A leucine on one of the target's helices, with acidic residues close by on either side, lay at the heart of the surface this antibody Fv was modeled against. The target was a polymerase nucleotidyl transferase domain-containing protein from Alphaproteobacteria. All structures and binding changes described here were computed, and none was observed experimentally.

Target sequence: MTSRLAPVLDELRRAAPDLQRRGIVHAGVFGSVARGDERPDSDIDIVIEYDVERIGDILDLVTVADAIGGMVRRRLPGSRVDVADACMLRPPVRAAVQRDAVYAF

Starting Fv: VH: QVQLQQSGPELVKPGVSVKISCKASGYTSTINSMYWVKQRPGQGLEWIGWIIPYLGKIKYNEKFKGKATLTADTSSSTASMQLSSLTSEDSAVYFCARDDDDGIQYWGQGTSVTVSS VL: DIVLTQSPASLAVSLGQRATISCRASESVSRDDSIFMNWYQQKPGQPPKLLIYRVSNLQSGIPARFSGSGSRTDFTLTINPVEADDVATYYCQQESTSPVTFGSGTKLEIK

Folding the sequences together gives this model.
């Protein structure tokens, strides 16, 4: 019965100083968890926005995605976490983010 | 599903420059890193640098600064590498390759550069 | 620069047996708790072909008889069982730390 949205937002907010030092400007949850209609096995969809000047290469973004996935799974064991790069959203995903995203920061 | 087609072999004299092109075709995303790699005959692989057009970033292996110049033209899906002031040490096969954060999966066929003395 | 030293430099293995190729890094190749160590196969006249990415992930289309493992400075590519099509040179490669570097290579032959 309890939504996974609040715990995920709490983890992102707690991590915000570290993520911001790594070039992340905004991070939020979108998709079914953000809408409140998730199933227990739904993916947790997270979007990140970053300052291009702070990102050295694409592997910097991969390490951020790994870190976010790890912290969410420590709070919510067994979760599948998908981290989307706001600069590379395909049109359906971009629409979902614009419609549904709830930002931690 | 991505294919990288490189320009043909080059036979050149010492002291000139050569430009190798690498055209991407097939189904592609707009985000990628294009790597350039040198392989001398019977030897291993050396990374020359990468270019990430969507971030506006280029990085060179310090060993190749002043030797190689990387450019990209996103409208034609073409990356290029210019090698300047060629010597016999520059004779090699040069690869372009695409890094999509899951390792370097897509490689061009290679461009042989031969610098005759 | 991180030097990747492969051993052995060449290896002869009977069909159906296990081949093990080591890659030792001169320093840790971690990047924010991630490890970008990859393995490639190269046959004469061809570009390198990605086998394993990020230490142990099998690239799509690569047979499950290829596997990778390791951490910090010591990494291993295993081919089990070895088949005739596996005759090639194998390279490890790290992109955790700039400059990107490749291993010295291991030539696999069938005896």
């Amino acid at each position: 019965m309890t939504s996974r949205l609040a715990p995920v937002l709490d983890e992102l907010r707690r991590a915000a100083p570290d993520l911001q030092r790594r070039g992340i400007v905004h991070a939020g949850v979108f998709g079914s968890v953000a809408r409140g209609d998730e199933r227990p096995d739904s993916d947790i969809d997270i979007v990140i926005e970053y300052d291009v000047e702070r990102i050295g290469d694409i592997l910097d973004l991969v390490t951020v995605a790994d870190a976010i996935g790890g912290m969410v799974r420590r709070r919510l064991p067994g979760s599948r976490v998908d981290v989307a790069d706001a600069c590379m959203l395909r049109p359906p995903v971009r629409a979902a983010v614009q419609r549904d995203a709830v930002y931690a920061f | 599903q991505v294919q990288l087609q490189q320009s043909g072999p080059e036979l050149v004299k010492p002291g000139v420059s050569v430009k190798i092109s690498c055209k991407a075709s097939g189904y592609t995303s707009t985000i990628n890193s294009m790597y350039w790699v040198k392989q001398r005959p019977g030897q291993g692989l050396e990374w020359i640098g990468w270019i990430i057009p969507y971030l506006g970033k280029i990085k060179y292996n310090e060993k190749f600064k002043g030797k190689a110049t990387l450019t990209a033209d996103t409208s034609s899906s073409t990356a290029s590498m210019q090698l300047s002031s060629l010597t016999s040490e520059d004779s090699a096969v040069y690869f372009c390759a695409r890094d999509d954060d899951d390792g370097i999966q897509y490689w061009g066929q290679g461009t042989s550069v031969t610098v005759s003395s | 620069d991180i030097v990747l030293t492969q051993s052995p430099a060449s290896l002869a293995v009977s069909l159906g047996q296990r081949a093990t190729i080591s890659c030792r890094a001169s320093e840790s190749v971690s990047r924010d708790d991630s490890i970008f160590m990859n393995w490639y196969q190269q046959k004469p006249g061809q570009p390198p072909k990605l086998l394993i990415y990020r230490v142990s992930n099998l690239q799509s289309g690569i047979p499950a008889r290829f596997s990778g493992s390791g951490s910090r400075t010591d990494f291993t590519l295993t081919i089990n069982p070895v088949e005739a099509d596996d005759v090639a040179t194998y390279y490890c490669q790290q992109e955790s730390t700039s400059p990107v570097t490749f291993g010295s290579g291991t030539k696999l032959e069938i005896k």

Residues are numbered sequentially along each chain, and those marked VH or VL belong to the antibody. That leucine, target L59, was approached by VL R31, F36 and E95, while the VH loops reached toward target V52, D57 and M88. Each variant was built from and compared with the parent sequence, meaning the best design up to that point.

## Variant 1: VH 55 and VL 31

For the VH L55→K and VL R31→K variant, predicted affinity declined sharply. In the parent sequence, the CDR-H2 leucine rested on target V52, and the CDR-L1 arginine formed salt bridges with target D57 and D60 while lying against L59 and T63. The variant had no reliable placement. Lysine may have been too polar beside the valine, or less able than arginine to span the aspartates.

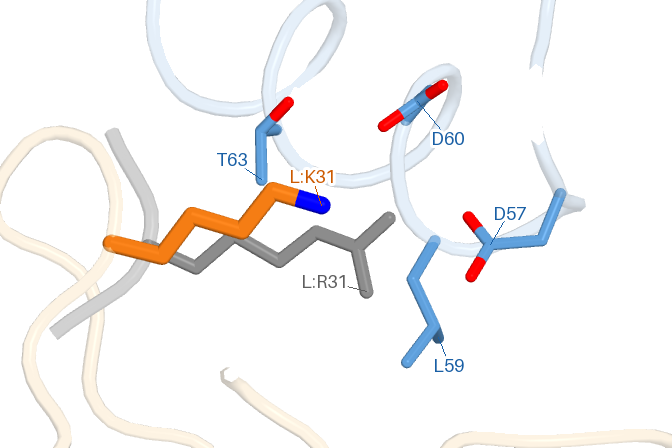
VL R31→K on the parent's pose near target D57, L59, D60 and T63, with the old side chain gray, the new one orange and target residues blue. Throughout, dashed lines are the polar contacts of just the one model drawn; the text goes by what most predictions agree on, which may be fewer bonds.

## Variant 2: VH 31 and 57

When VH I31→F and VH K57→F were modeled, the complex was strongly destabilized. The CDR-H1 isoleucine had touched target M88, and the CDR-H2 lysine had lain against target V52 and hydrogen-bonded to the backbone of I55. A phenylalanine side chain cannot donate that bond, but with no trustworthy pose, neither replacement could be singled out.

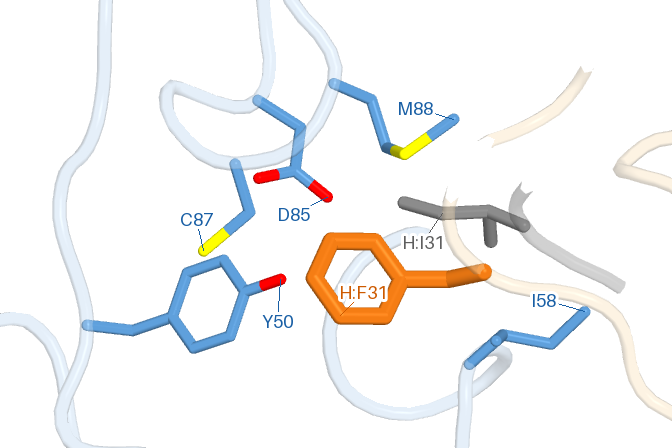
VH I31→F on the parent's pose, with target Y50, I58, D85, C87 and M88.

## Variant 3: VL 31 and 95

Pairing VL R31→K with VL E95→I weakened predicted affinity. Both original residues touched target L59, the glutamate from CDR-L3. Isoleucine might seem a natural partner for leucine, yet the complex could not be placed with confidence. The recurrence of R31→K suggested that positive charge alone might not substitute for arginine's broad guanidinium group.

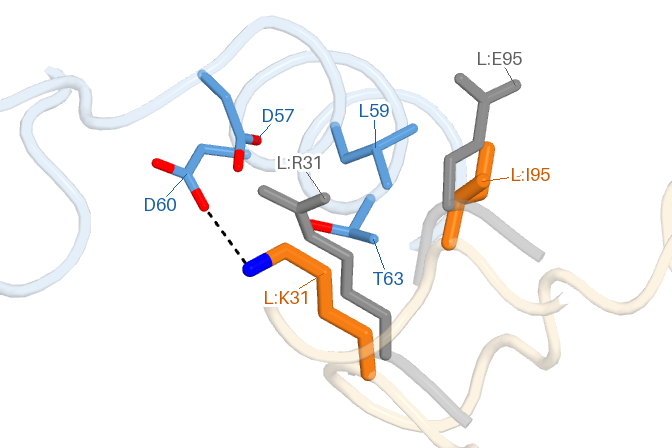
VL R31→K and E95→I, with target D57, L59, D60 and T63.

## Variant 4: VL 32 and 36

The takeaway for VL D32→E with VL F36→Y was that predicted binding deteriorated greatly. In CDR-L1, the aspartate had paired with target R22 and touched T63, while the ring lay across target L59, V62 and T63. No dependable pose emerged. A longer acid may have misaligned the salt bridge, or the added hydroxyl may have suited that largely nonpolar patch poorly.

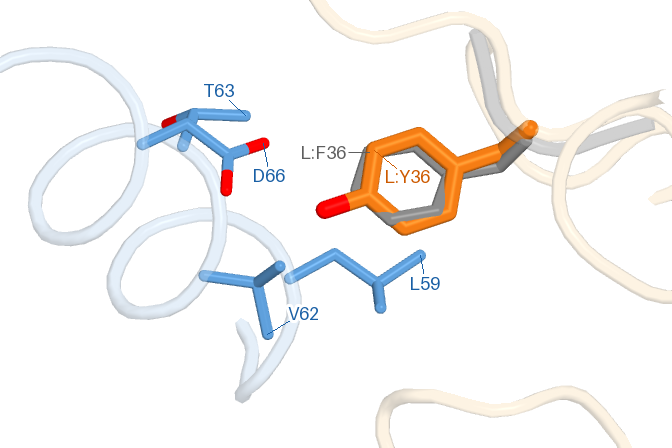
VL F36→Y on the parent's pose, with target L59, V62, T63 and D66.

## Variant 5: VH 29 and VL 31

With VH S29→T and VL R31→M, computed affinity fell steeply. The CDR-H1 serine had only grazed target M88. Methionine retained a long side chain but could not form salt bridges with target D57 and D60, making it the likelier cause, although the uncertain pose left this unconfirmed.

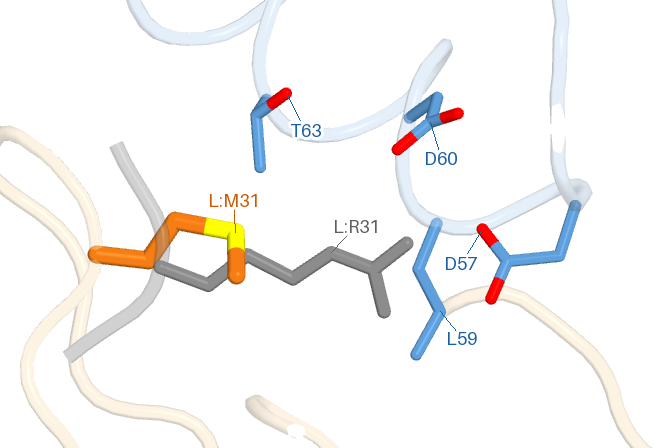
VL R31→M on the parent's pose, with target D57, L59, D60 and T63.

## Variant 6: VH 50 and 57

Modeling VH W50→N together with VH K57→M left the complex much less stable, with no credible binding arrangement. These CDR-H2 residues had met a target loop, the tryptophan against D57 and the lysine bonded to the I55 backbone. Asparagine offers far less surface and methionine lacks the amino group, so either loss could have mattered.

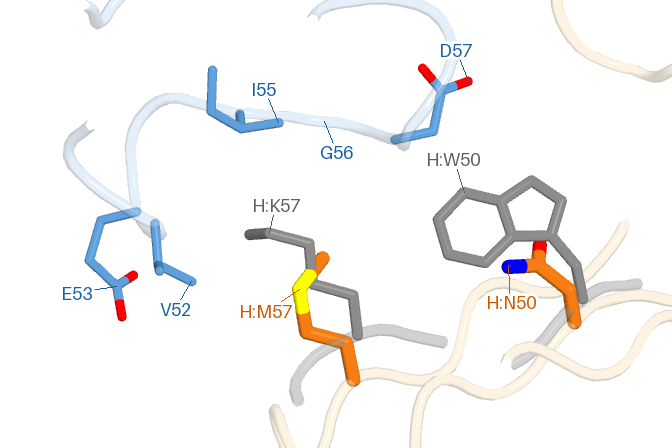
VH W50→N and K57→M on the parent's pose, with target V52, E53, I55, G56 and D57.

## Variant 7: VH 55 and VL 32

VH L55→G combined with VL D32→Q greatly weakened predicted affinity. Glycine removed the side chain that had covered target V52, and glutamine removed the charge opposite target R22. The model found no convincing pose, so the contribution of each loss remained unknown.

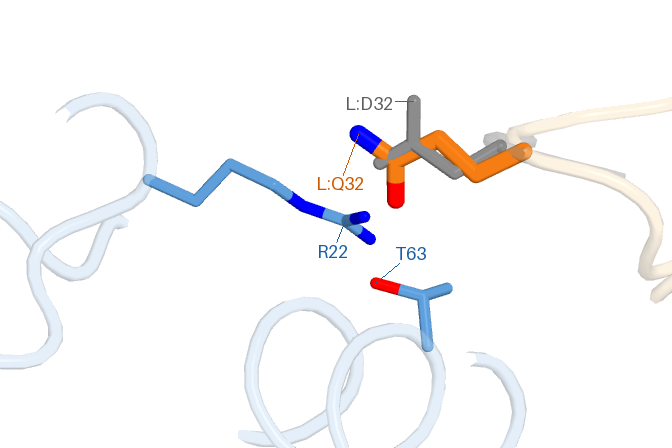
VL D32→Q on the parent's pose, with target R22 and T63.

## Variant 8: VH 33 and 57

For VH S33→K and VH K57→Y, the verdict was much poorer predicted binding. The CDR-H1 serine had just brushed target I58, a hydrophobic neighbor probably ill suited to a long, charged lysine. Tyrosine can donate a hydrogen bond, but perhaps could not reach the target I55 backbone as K57 had. The pose was too uncertain to check either idea.

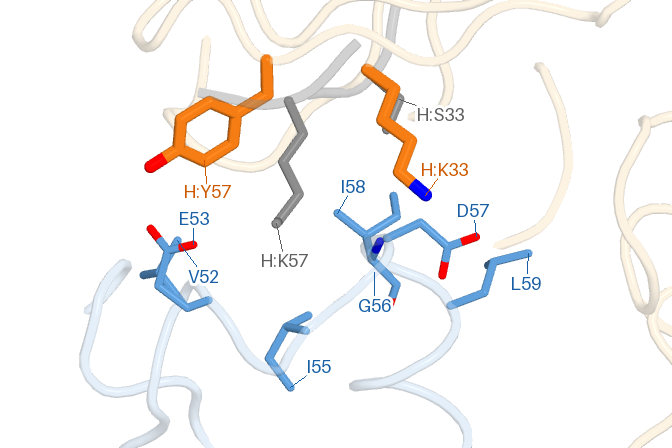
VH S33→K and K57→Y on the parent's pose, with target V52, E53 and I55 through L59.

## Variant 9: VL 32 and 36

In the VL D32→A and VL F36→Y variant, predicted affinity dropped markedly, and the placement was unreliable. Alanine could not pair with target R22, and tyrosine again brought a hydroxyl toward target L59, V62 and T63. Because both tyrosine variants also altered VL D32, the hydroxyl's own effect stayed unresolved.

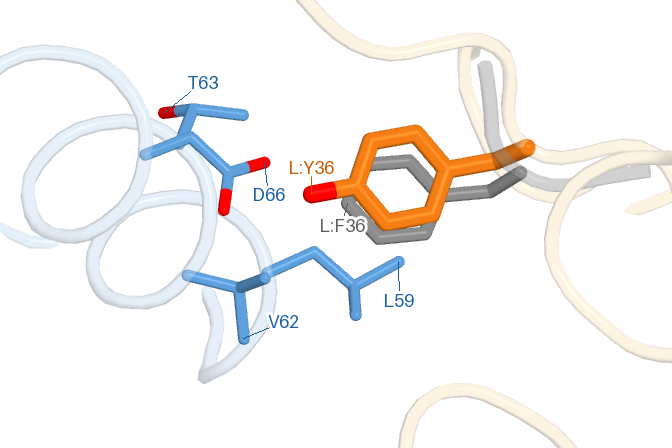
VL F36→Y on the parent's pose, with target L59, V62, T63 and D66.

## Variant 10: VH 52 and 57

When VH I52→Y and VH K57→Q were modeled, the complex lost much of its stability and had no well-defined pose. The CDR-H2 isoleucine had sat against target D57, where a tyrosine may have been too bulky. Glutamine, shorter than lysine and neutral, may have been a poorer partner for the target I55 backbone.

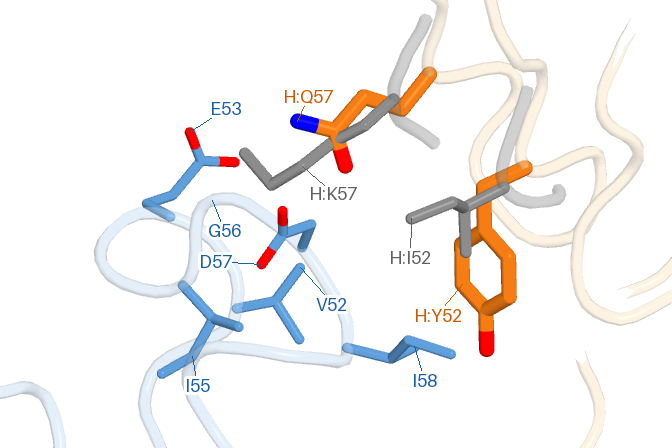
VH I52→Y and K57→Q on the parent's pose, with target V52, E53 and I55 through I58.

## Variant 11: VH 30 and VL 36

VH T30→D alongside VL F36→L substantially weakened predicted affinity. The CDR-H1 threonine had made only glancing contact with target M88. Leucine kept VL 36 hydrophobic but gave up the flat ring covering target L59, V62 and T63. Shape may therefore have mattered, though without a secure pose the new aspartate could not be excluded.

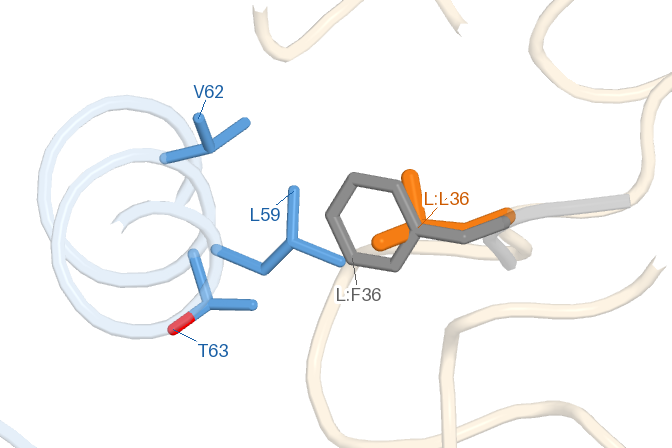
VL F36→L on the parent's pose, with target L59, V62 and T63.

## Variant 12: VH 54 and VL 34

The result for VH Y54→M with VL S34→H was that predicted binding held about steady. In CDR-H2, methionine reached target M88, whereas tyrosine had made no consistent contact. In CDR-L1, histidine kept serine's hydrogen bond to target D66 and added packing against T63 and D66. However, VL R31 left target T63, and VL D32 lost its salt bridge to R22 and sat near the like-charged D60. Gains and losses plausibly canceled, and the parent sequence was retained.

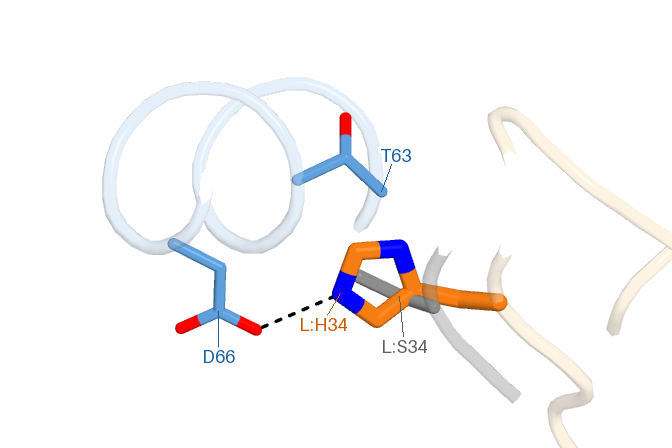
VL S34→H, with target T63 and D66.

## Variant 13: VH 31 and 53

For the VH I31→F and VH P53→T variant, predicted affinity improved. Where isoleucine had touched target M88, phenylalanine settled among I48 and D85 on the strands and I58, L61, V62 and A65 on the helix, a mostly hydrophobic pocket well suited to a ring. VH S33 and I52 gained contact with target I58, and VH W50 with G56, while VL R31 lost T63.

Position 53 in CDR-H2 made no persistent contact before or after, though removing proline may have helped the loop adjust. The result also suggested that K57→F had been the liability in variant 2. Both replacements entered the parent sequence.

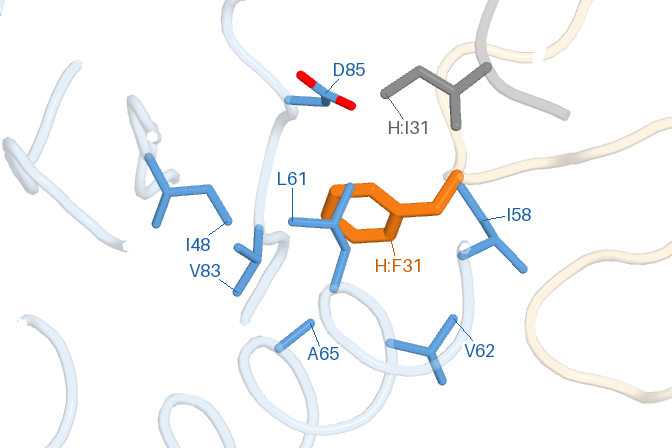
VH I31→F, with the old binder laid onto the new pose, among target I48, I58, L61, V62, A65, V83 and D85.

## Variant 14: VH 32 and 99

When VH N32→H and VH D99→F were modeled, the complex was stabilized. The CDR-H3 aspartate had scarcely reached target I58, whereas phenylalanine lay against both I58 and L59. Exchanging a charge for a ring beside these nonpolar residues was the likelier source of the gain, since the CDR-H1 histidine, like asparagine, only skimmed target I58 and M88. VH D101 lost contact with target V62, and VL D32 with T63. Both replacements were carried forward.

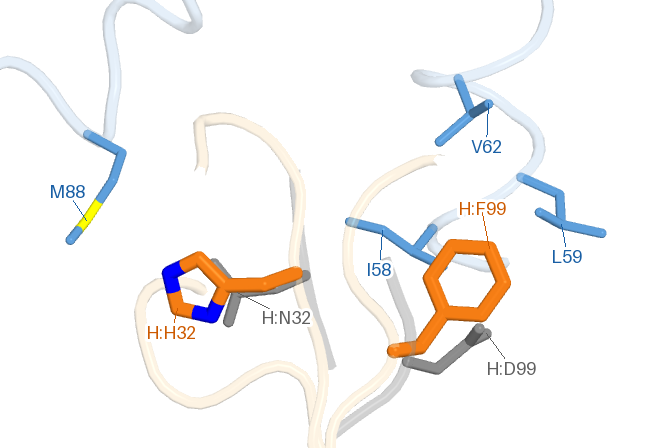
VH N32→H and D99→F, with target I58, L59, V62 and M88.

## Variant 15: VL 34 and 99

VL S34→I together with VL P99→E improved predicted affinity. The serine by then only grazed target D66, while isoleucine fitted against T63 and D66. The CDR-L3 glutamate, like the proline, had no lasting target contact, but neighboring VL S98 gained a hydrogen bond to target D57, perhaps through a loop adjustment. VL D32 regained target T63, VH K57 packed against I55, and VH W50 left G56. Either replacement could have contributed, and both were kept.

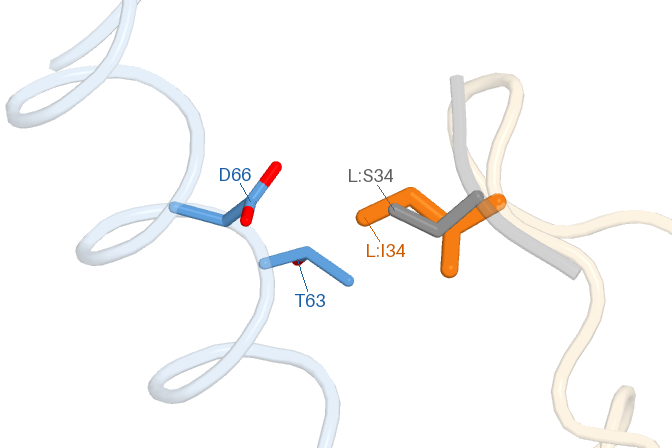
VL S34→I, with target T63 and D66.

## Variant 16: VH 52 and 55

The takeaway for VH I52→P with VH L55→M was that predicted binding deteriorated severely. Proline gave up isoleucine's contacts with target D57 and I58. Methionine kept leucine's contacts with target Y50 and V52, lost C87, and reached I55, D57, I58 and L61. The pose shifted, however: VH F31 lost target I48 and I58, and VH K57 lost a hydrogen bond to the V52 backbone. Methionine's wider reach apparently did not offset these losses, and the parent sequence stood.

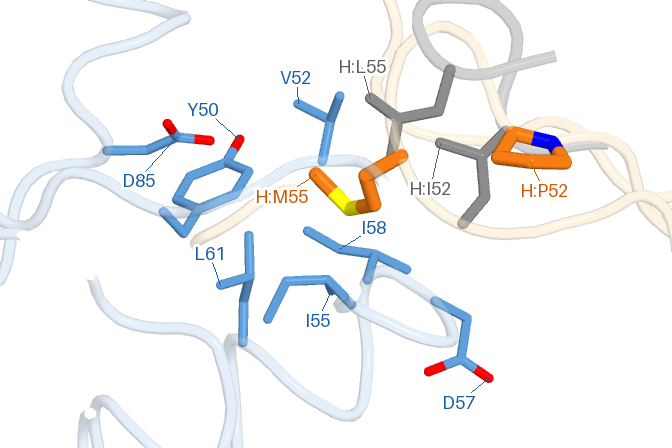
VH I52→P and L55→M, with the old binder laid onto the new pose, near target Y50, V52, I55, D57, I58, L61 and D85.

## What the predictions favored

The best design was variant 15, carrying VH I31→F, N32→H, P53→T and D99→F with VL S34→I and P99→E. Its interface was modeled with confidence, and its predicted binding was far better than that of the starting Fv.

Final Fv: VH: QVQLQQSGPELVKPGVSVKISCKASGYTSTFHSMYWVKQRPGQGLEWIGWIITYLGKIKYNEKFKGKATLTADTSSSTASMQLSSLTSEDSAVYFCARFDDDGIQYWGQGTSVTVSS VL: DIVLTQSPASLAVSLGQRATISCRASESVSRDDIIFMNWYQQKPGQPPKLLIYRVSNLQSGIPARFSGSGSRTDFTLTINPVEADDVATYYCQQESTSEVTFGSGTKLEIK

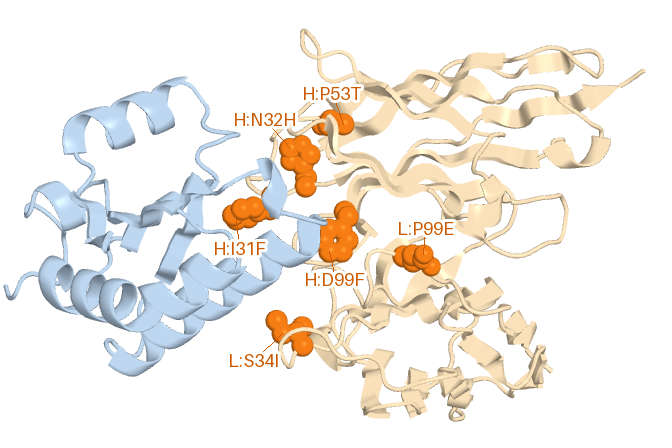
The final complex, with the target pale blue, the binder pale orange and side chains differing from the start shown as orange spheres.

Since replacements always came in pairs, individual preferences remained inferences. The predictions favored phenylalanines on the target's hydrophobic surfaces: VH F31 in the pocket lined by I48, I58, L61, A65 and V83, VH F99 against I58 and L59, and VL F36 across L59, V62 and T63. Aliphatic side chains suited VH 52, VH 55 and VL 34, with VH W50 covering target D57.

Around this core, the favored design matched charges: VL R31 with target D57 and D60, VL D32 with R22, and VL R54 with D66. VH K57 hydrogen-bonded to the backbone of target V52 and I55, VH Y54 to D85, and VL S98 to D57. The predictions argued against disturbing VL R31, D32 and F36 or VH I52, L55 and K57, even with chemically similar residues. They favored adding nonpolar bulk where a side chain fell short of the target, while preserving the existing salt bridges and backbone hydrogen bonds.